The target is Peptidase M15 from Selenomonadaceae, possibly one domain of the full protein: MGSRYFSDYELECHGDGCCNGGVDKINPILLQKLDQLREMVGGALELSCAYRCPVHNEEVGGVPNSQHVLGNGADVQTPNYRWCSTPEELAWYCEKVGFDAIGIYDWGCHVDVRDNGESPNYYRW

The starting binder is a nanobody (VHH): EVQLVESGGGLVQAGGSLRLFCAASGFSVSDYDMAWLRQAPGKRREWVALIDTNGGTLYADSVKDRFTISRDNAKNTVSLQMNSLKPEDTAIYFCARADGDLFLLWGQGTQVTVSS

Here is the predicted structure of the unmutated complex.
Amino acid sequence: MGSRYFSDYELECHGDGCCNGGVDKINPILLQKLDQLREMVGGALELSCAYRCPVHNEEVGGVPNSQHVLGNGADVQTPNYRWCSTPEELAWYCEKVGFDAIGIYDWGCHVDVRDNGESPNYYRW
Amino acid sequence: EVQLVESGGGLVQAGGSLRLFCAASGFSVSDYDMAWLRQAPGKRREWVALIDTNGGTLYADSVKDRFTISRDNAKNTVSLQMNSLKPEDTAIYFCARADGDLFLLWGQGTQVTVSS
Repeated sequence: MGSRYFSDYELECHGDGCCNGGVDKINPILLQKLDQLREMVGGALELSCAYRCPVHNEEVGGVPNSQHVLGNGADVQTPNYRWCSTPEELAWYCEKVGFDAIGIYDWGCHVDVRDNGESPNYYRW
Repeated sequence: EVQLVESGGGLVQAGGSLRLFCAASGFSVSDYDMAWLRQAPGKRREWVALIDTNGGTLYADSVKDRFTISRDNAKNTVSLQMNSLKPEDTAIYFCARADGDLFLLWGQGTQVTVSS
């Protein structure tokens, strides 16, 4: 059981045989804010990553204290809509939703709720 | 130019100690989570120790209580004190800067060899 818009497959760890998916470890506040983001953008969004178990996290070069390991983080790919087609435009929507952290990359945005949604937009990179 | 340069590696007997240094240029080590990783022959690179911007530290279970990461903001360096070294600690040790969730900036590494 995932969010309203994002499937368990999109949310679970994508490692090869390293864990049982881990969707049950995801912070429900992250799921709530991802659904808000999808509604605000007004079109489908794709996640490249949400939960990562510690094994898979190390395989991809993640930091050991990664918010993905804690179930608080997701990587959202930039969509290709007229109103939202750059990472900066995606970040604008992420800011309006109010994730605690937003990181901008050439592929999209990392978002997380490291403070359970209580520090909107405080952590930026 | 943004750069990390490791030093202090060498040959040491099991049970011995060694201290590694990482000199950063082009940025302040106080502004980023900094880490040491290592890669043994034929193995994947693995993280060893991390120090966050608040001075909090994390260690891999295999090195806990034997290794200590520290940061010197005045010298713009990160160091790794390695005690009670074991042959399985033999690896190339890399200093890395975390860019958000990922280790994206690396040094060239320094070899540590622990003989039995």

The site centers on the target loop G61 to S66. Binder CDR3 runs along it, with D101 and F103 hydrogen bonding to its backbone, while L50 and L58 of CDR2 cover the P64 and N65 end. In the binder framework, R44 rests on target E59, and W47 contacts target E58 and P64. Numbering is sequential along each chain and follows no antibody scheme.

All structures here are predictions, and every binding outcome is computed from them rather than measured. Each mutant is built on, and compared with, the best design so far, called the incumbent. Substitutions always refer to the binder.

## Mutant 1: F103Y

Binder F103 lies against target G62, V63 and P64 and makes a backbone hydrogen bond with G61. Tyrosine brings a large predicted loss, and no reliable complex emerges. The added hydroxyl may be hard to accommodate against this mostly nonpolar stretch.

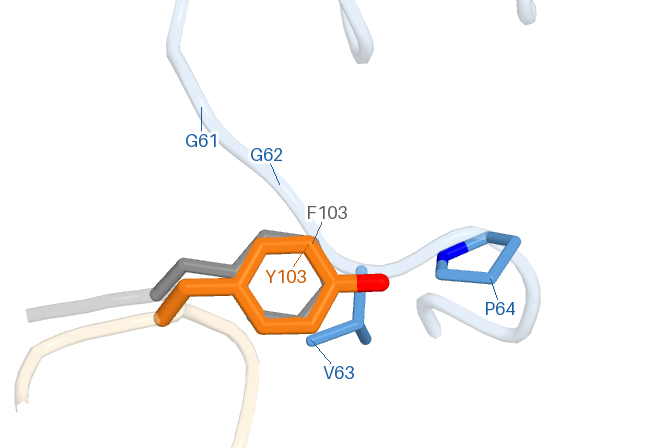
F103Y beside target G61 to P64, with the old side chain gray, the new one orange and target residues blue. Throughout, dashed lines are the polar contacts of just the one model drawn; the discussion ignores those that don't recur across predictions.

## Mutant 2: L58R/L102I

Binder L58 rests on target N65, while L102 in CDR3 grazes V60 to V63. The pair is predicted to diminish binding sharply. With no trustworthy pose, the effects of the new charge at 58 and the branching near the backbone at 102 cannot be separated.

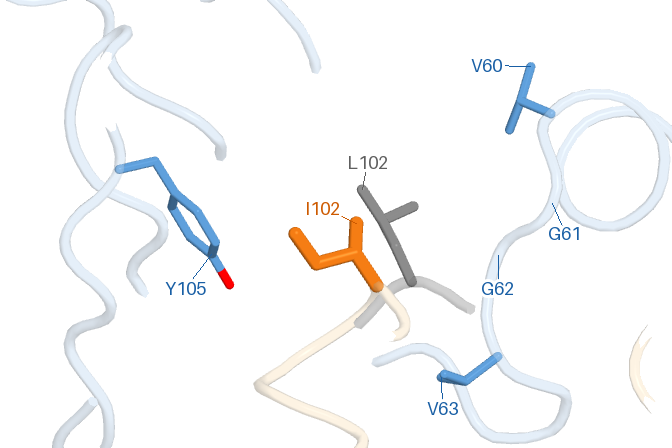
L102I with target V60 to V63 and Y105.

## Mutant 3: D101Q/F103I

Binder D101 forms a salt bridge with target R52 and hydrogen bonds with S66 and the V63 backbone; F103 covers the loop nearby. The predicted effect is strongly negative, and the binder's placement becomes uncertain. Losing the charge, the ring or both could be responsible.

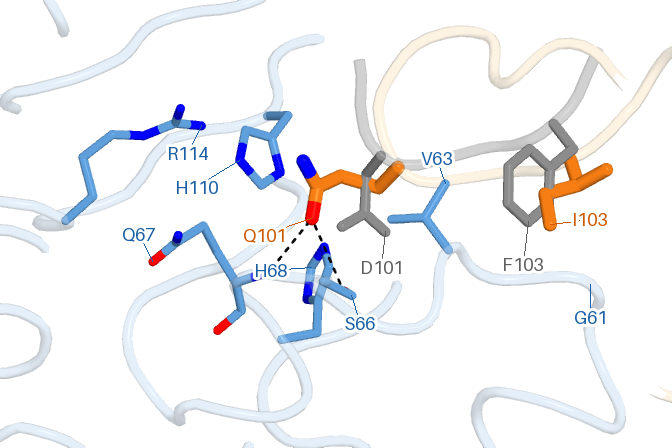
D101Q/F103I with target G61, V63, S66 to H68, H110 and R114.

## Mutant 4: D99W/D101G

Binder D99, in CDR3, has a backbone hydrogen bond to target Y105, and D101 engages R52, V63 and S66. This mutant underperforms badly in silico, without a dependable pose. Glycine cannot make side-chain bonds and tryptophan adds considerable bulk, so either may disturb CDR3.

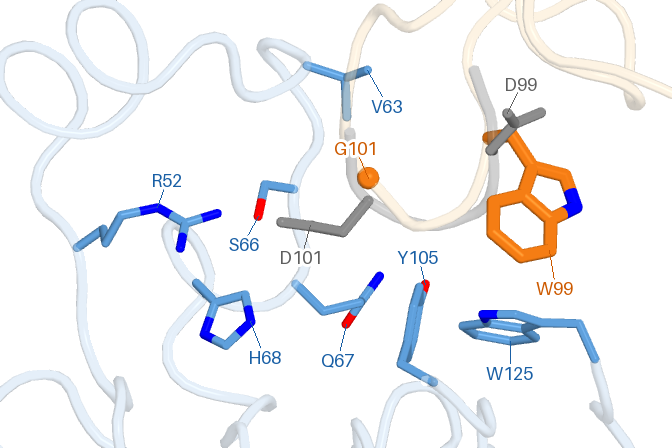
D99W/D101G with target R52, V63, S66 to H68, Y105 and W125.

## Mutant 5: G100H

Binder G100, in CDR3, only brushes target V63, Y105 and W125. Histidine gives a predicted gain, and the mutant becomes the incumbent. The new ring packs against W125, which probably outweighs the packing lost between binder L50 and target N65 and between binder D101 and target S66.

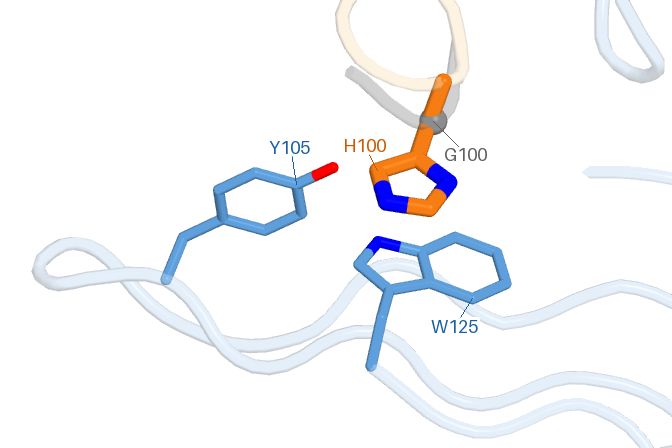
G100H with target Y105 and W125.

## Mutant 6: H100M/L102H

Binder H100 leans on target W125, and L102 skims R52 and V60 to V63. The combination is computed to be highly unfavorable. Yet M100 reaches target R114, Y123 and W125, binder D99 and D101 gain contacts, and H102 still touches the target lightly. These contacts do not explain the loss.

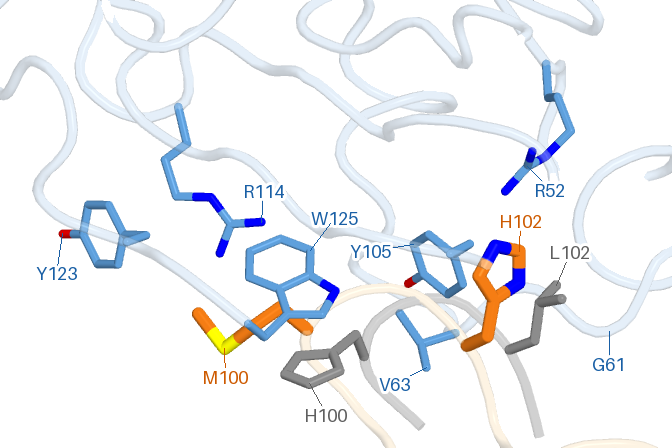
H100M/L102H with target R52, G61, V63, Y105, R114, Y123 and W125.

## Mutant 7: L102P

Here binder L102, with its glancing contacts to target R52 and V60 to V63, is replaced alone. A large predicted loss follows, and no convincing complex forms. Proline restricts the backbone and removes an amide hydrogen, which may distort CDR3 between the loop-binding residues 101 and 103.

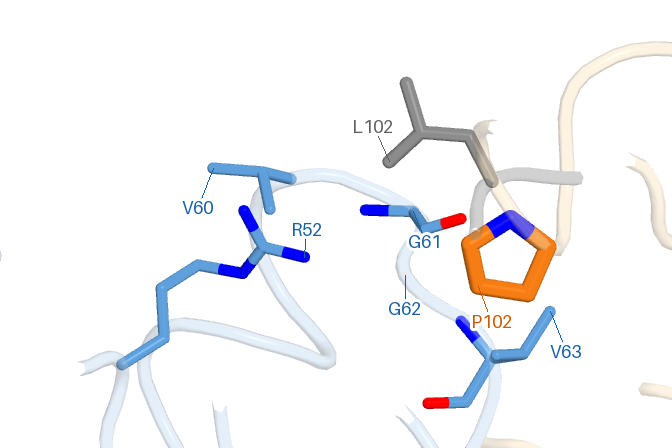
L102P, laid onto the earlier design's pose, with target R52 and V60 to V63.

## Mutant 8: S28T/H100G

Binder S28, in CDR1, has no persistent target contact, whereas H100 packs on target W125. The predicted effect is negative. T28 also stays clear of the target, and G100 merely brushes W125. Since this undoes mutant 5, removal of the histidine is the likelier cause.

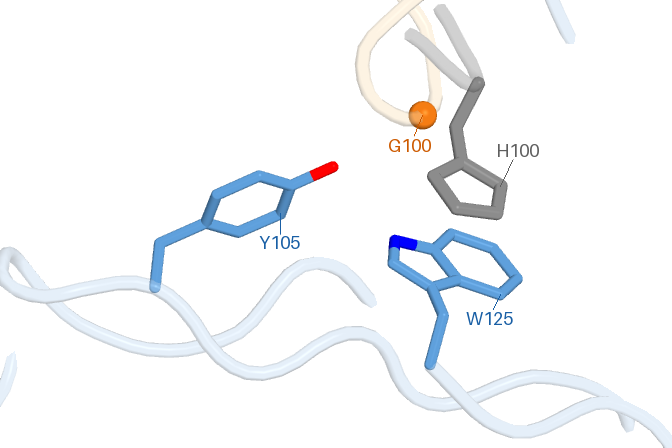
H100G with target Y105 and W125.

## Mutant 9: D101M/F103L

Binder D101 bonds with target R52, V63 and S66, and F103 spans G61 to P64. The mutant falls far below the incumbent in silico and has no reliable pose. Methionine cannot replace a carboxylate's polar bonds, though the smaller leucine may also contribute.

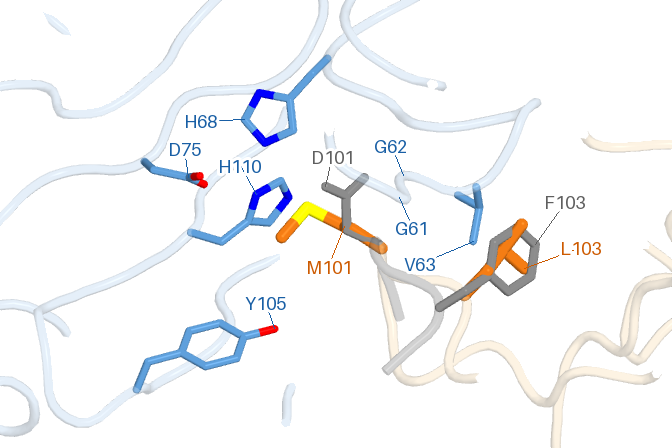
D101M/F103L with target G61 to V63, H68, D75, Y105 and H110.

## Mutant 10: L102D

An acid replaces binder L102 at its loose contact with target R52 and V60 to V63. This is predicted to diminish binding greatly. D102 grazes only G61 to V63, and binder D101 loses its salt bridge to R52 while regaining packing on S66. Leucine may help hold CDR3 in a shape that the substitutes fail to support.

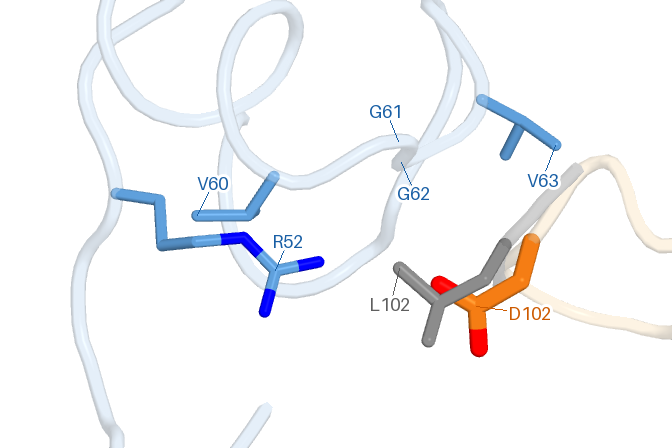
L102D with target R52 and V60 to V63.

## Mutant 11: D101A/F103Y

Binder D101 supplies polar bonds to target R52, V63 and S66, while F103 lies along G61 to P64. The result is a large predicted loss, with no settled placement. F103Y was already damaging alone, so this says little about alanine at 101.

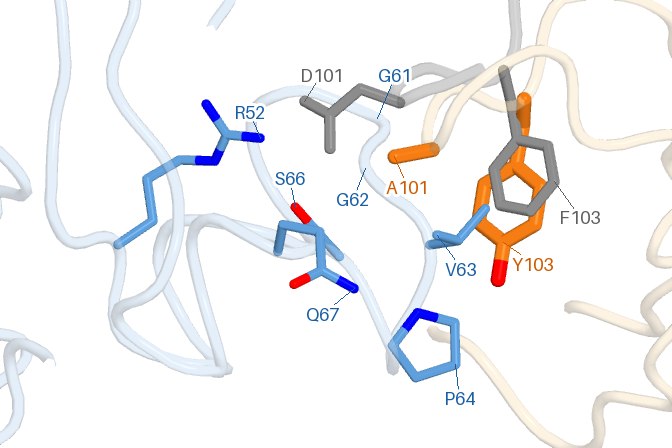
D101A/F103Y with target R52, G61 to P64, S66 and Q67.

## Mutant 12: L50Y/D101E

Binder L50 now touches only target P64, and D101 retains its bonds to R52, V63 and S66. The mutant outperforms the incumbent in silico and replaces it.

Y50 covers target V63, P64 and N65 and hydrogen bonds to N65. E101 keeps the V63 and S66 bonds, packs on S66 and H110, and bonds to the Q67 backbone, although it gives up the R52 salt bridge and approaches the like-charged D112. Both side chains reach farther, which plausibly helps, but neither can be credited alone.

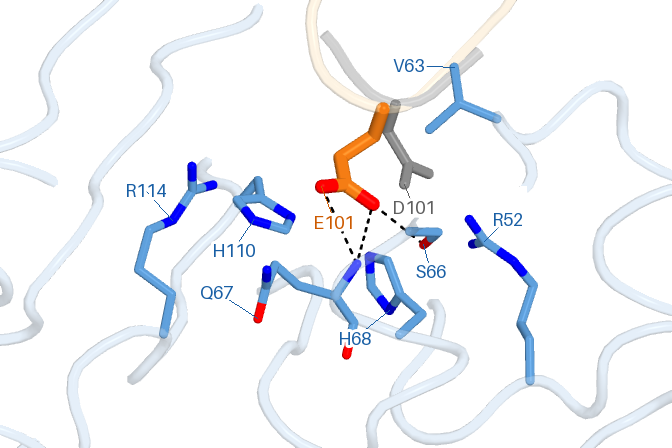
D101E with target R52, V63, S66 to H68, H110 and R114.

## Mutant 13: V29I/L58I

Binder V29, in CDR1, makes no lasting target contact, and L58 now sits on target P64. The pair is predicted to boost binding and is carried forward. I58 packs on N65 instead, while I29 remains off the interface. A better fit at 58 is plausible, but an indirect effect of I29 cannot be excluded.

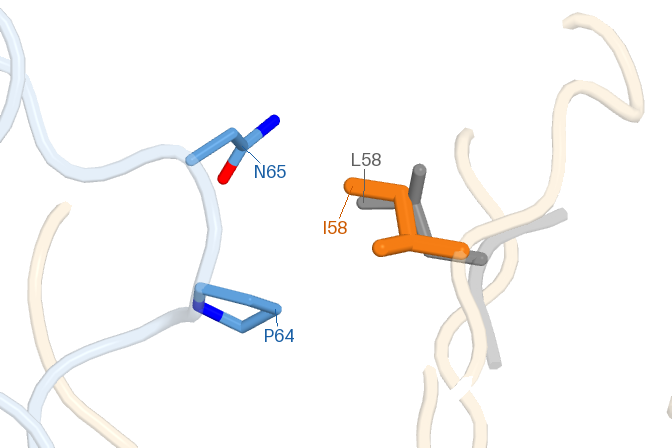
L58I with target P64 and N65.

## Mutant 14: Y50R/E101G

Binder Y50 covers target V63 to N65, and E101 contacts V63, S66, Q67, H110 and, in this incumbent, H68. The substitutions are computed to be very unfavorable, leaving no credible pose. Removing the ring and the carboxylate together probably weakens the hold on both parts of the site.

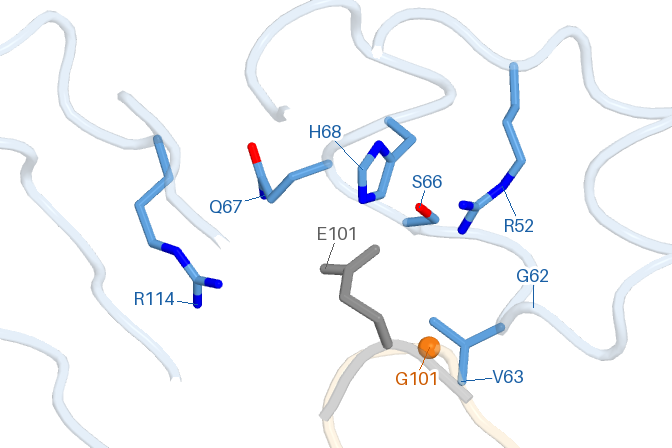
E101G, laid onto the earlier design's pose, with target R52, G62, V63, S66 to H68 and R114.

## Mutant 15: Y50K/L102F

Binder Y50 both packs on and hydrogen bonds to target N65, while L102 lightly touches V60 to V63. The predicted loss is large. K50 keeps the hydrogen bond but not the N65 packing, and F102 presses on R52 and V60 to G62. Binder W47 and E101 lose packing on target E58 and H68, respectively, suggesting that the new side chains unseat the binder somewhat.

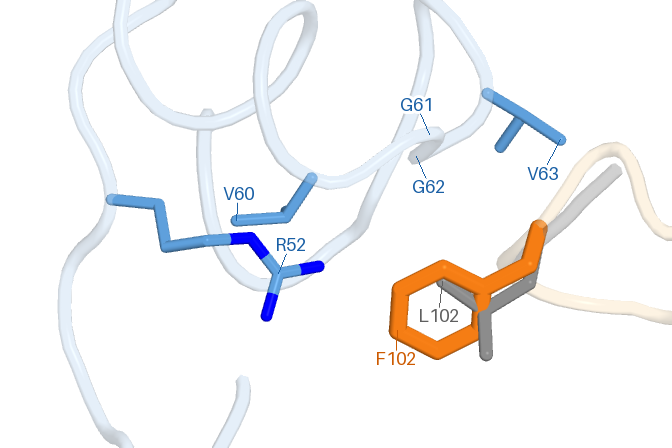
L102F with target R52 and V60 to V63.

## Mutant 16: F103M

The ring of binder F103 packs along target G62 to P64. With methionine, predicted binding is essentially unchanged, and the incumbent stays. M103 keeps the G61 backbone bond but packs only on V63. Binder E101 gains a salt bridge to target R52, and Y50 loses its hydrogen bond to N65. A flexible nonpolar side chain apparently suffices here.

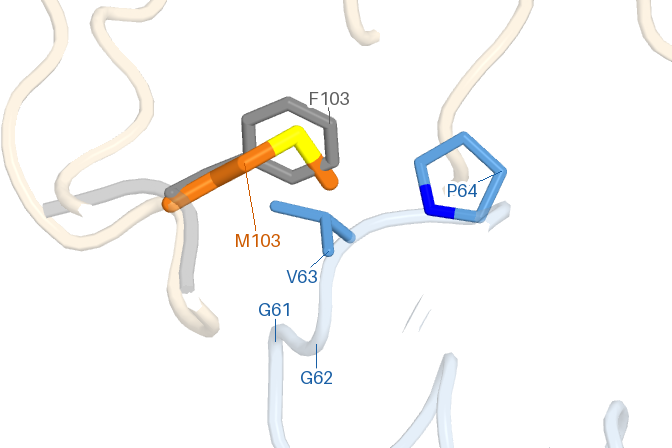
F103M with target G61 to P64.

## Mutant 17: H100E

Binder H100 rests against target W125. Glutamate underperforms in silico. It still packs on W125, but binder E101 loses contact with target H68. An acid may be a poorer partner for tryptophan than a ring is, and may repel the neighboring binder acids D99 and E101.

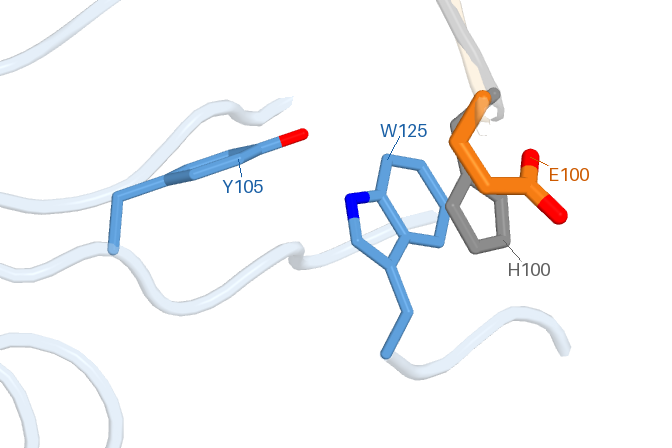
H100E with target Y105 and W125.

## Mutant 18: Y50N/I58L

Binder Y50 spans target V63 to N65, and I58 also packs on N65. The predicted effect is severely negative. N50 and L58 both touch only P64, while binder E101 trades packing on target H68 for a salt bridge with R114. Uncovering N65 may explain the loss, with neither substitution isolated.

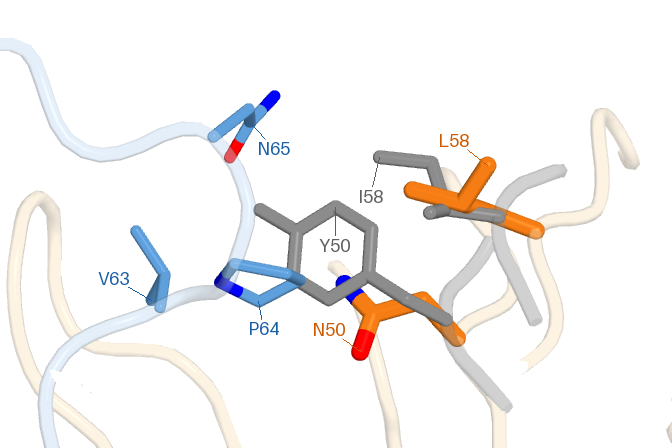
Y50N/I58L with target V63, P64 and N65.

## The resulting design

The best design overall is mutant 13, which carries V29I/L50Y/L58I/G100H/D101E: EVQLVESGGGLVQAGGSLRLFCAASGFSISDYDMAWLRQAPGKRREWVAYIDTNGGTIYADSVKDRFTISRDNAKNTVSLQMNSLKPEDTAIYFCARADHELFLLWGQGTQVTVSS

It far outperforms the starting nanobody in silico, although its predicted interface is only moderately confident.

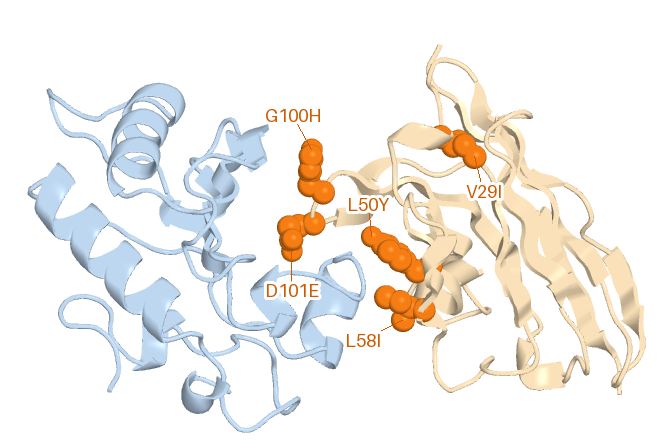
The final complex, with the target pale blue, the binder pale orange and side chains that differ from the start as orange spheres.

## What the target wants

The predictions favor a binder that follows the target's G61 to S66 loop, with backbone hydrogen bonds from binder positions 101 and 103. At 101 they favor an acid, glutamate in the best design, reaching toward target S66, Q67, H68 and H110. Every mutant lacking that acid fares much worse, though each also carries another substitution. The salt bridge to target R52 appears dispensable.

Position 103 suits phenylalanine or methionine, and histidine is the best tested partner for target W125 at position 100. In CDR2, the favored arrangement is tyrosine at 50 and isoleucine at 58, together covering target V63 to N65, with framework W47 alongside on E58 and P64.

The predictions argue against tyrosine at 103, glycine or glutamate at 100, and proline or aspartate at 102. Basic or small polar residues at 50 also look unfavorable, though they were tested only in pairs. Leucine is best retained at 102 despite its light contact, since every mutant that replaces it shows a large predicted loss.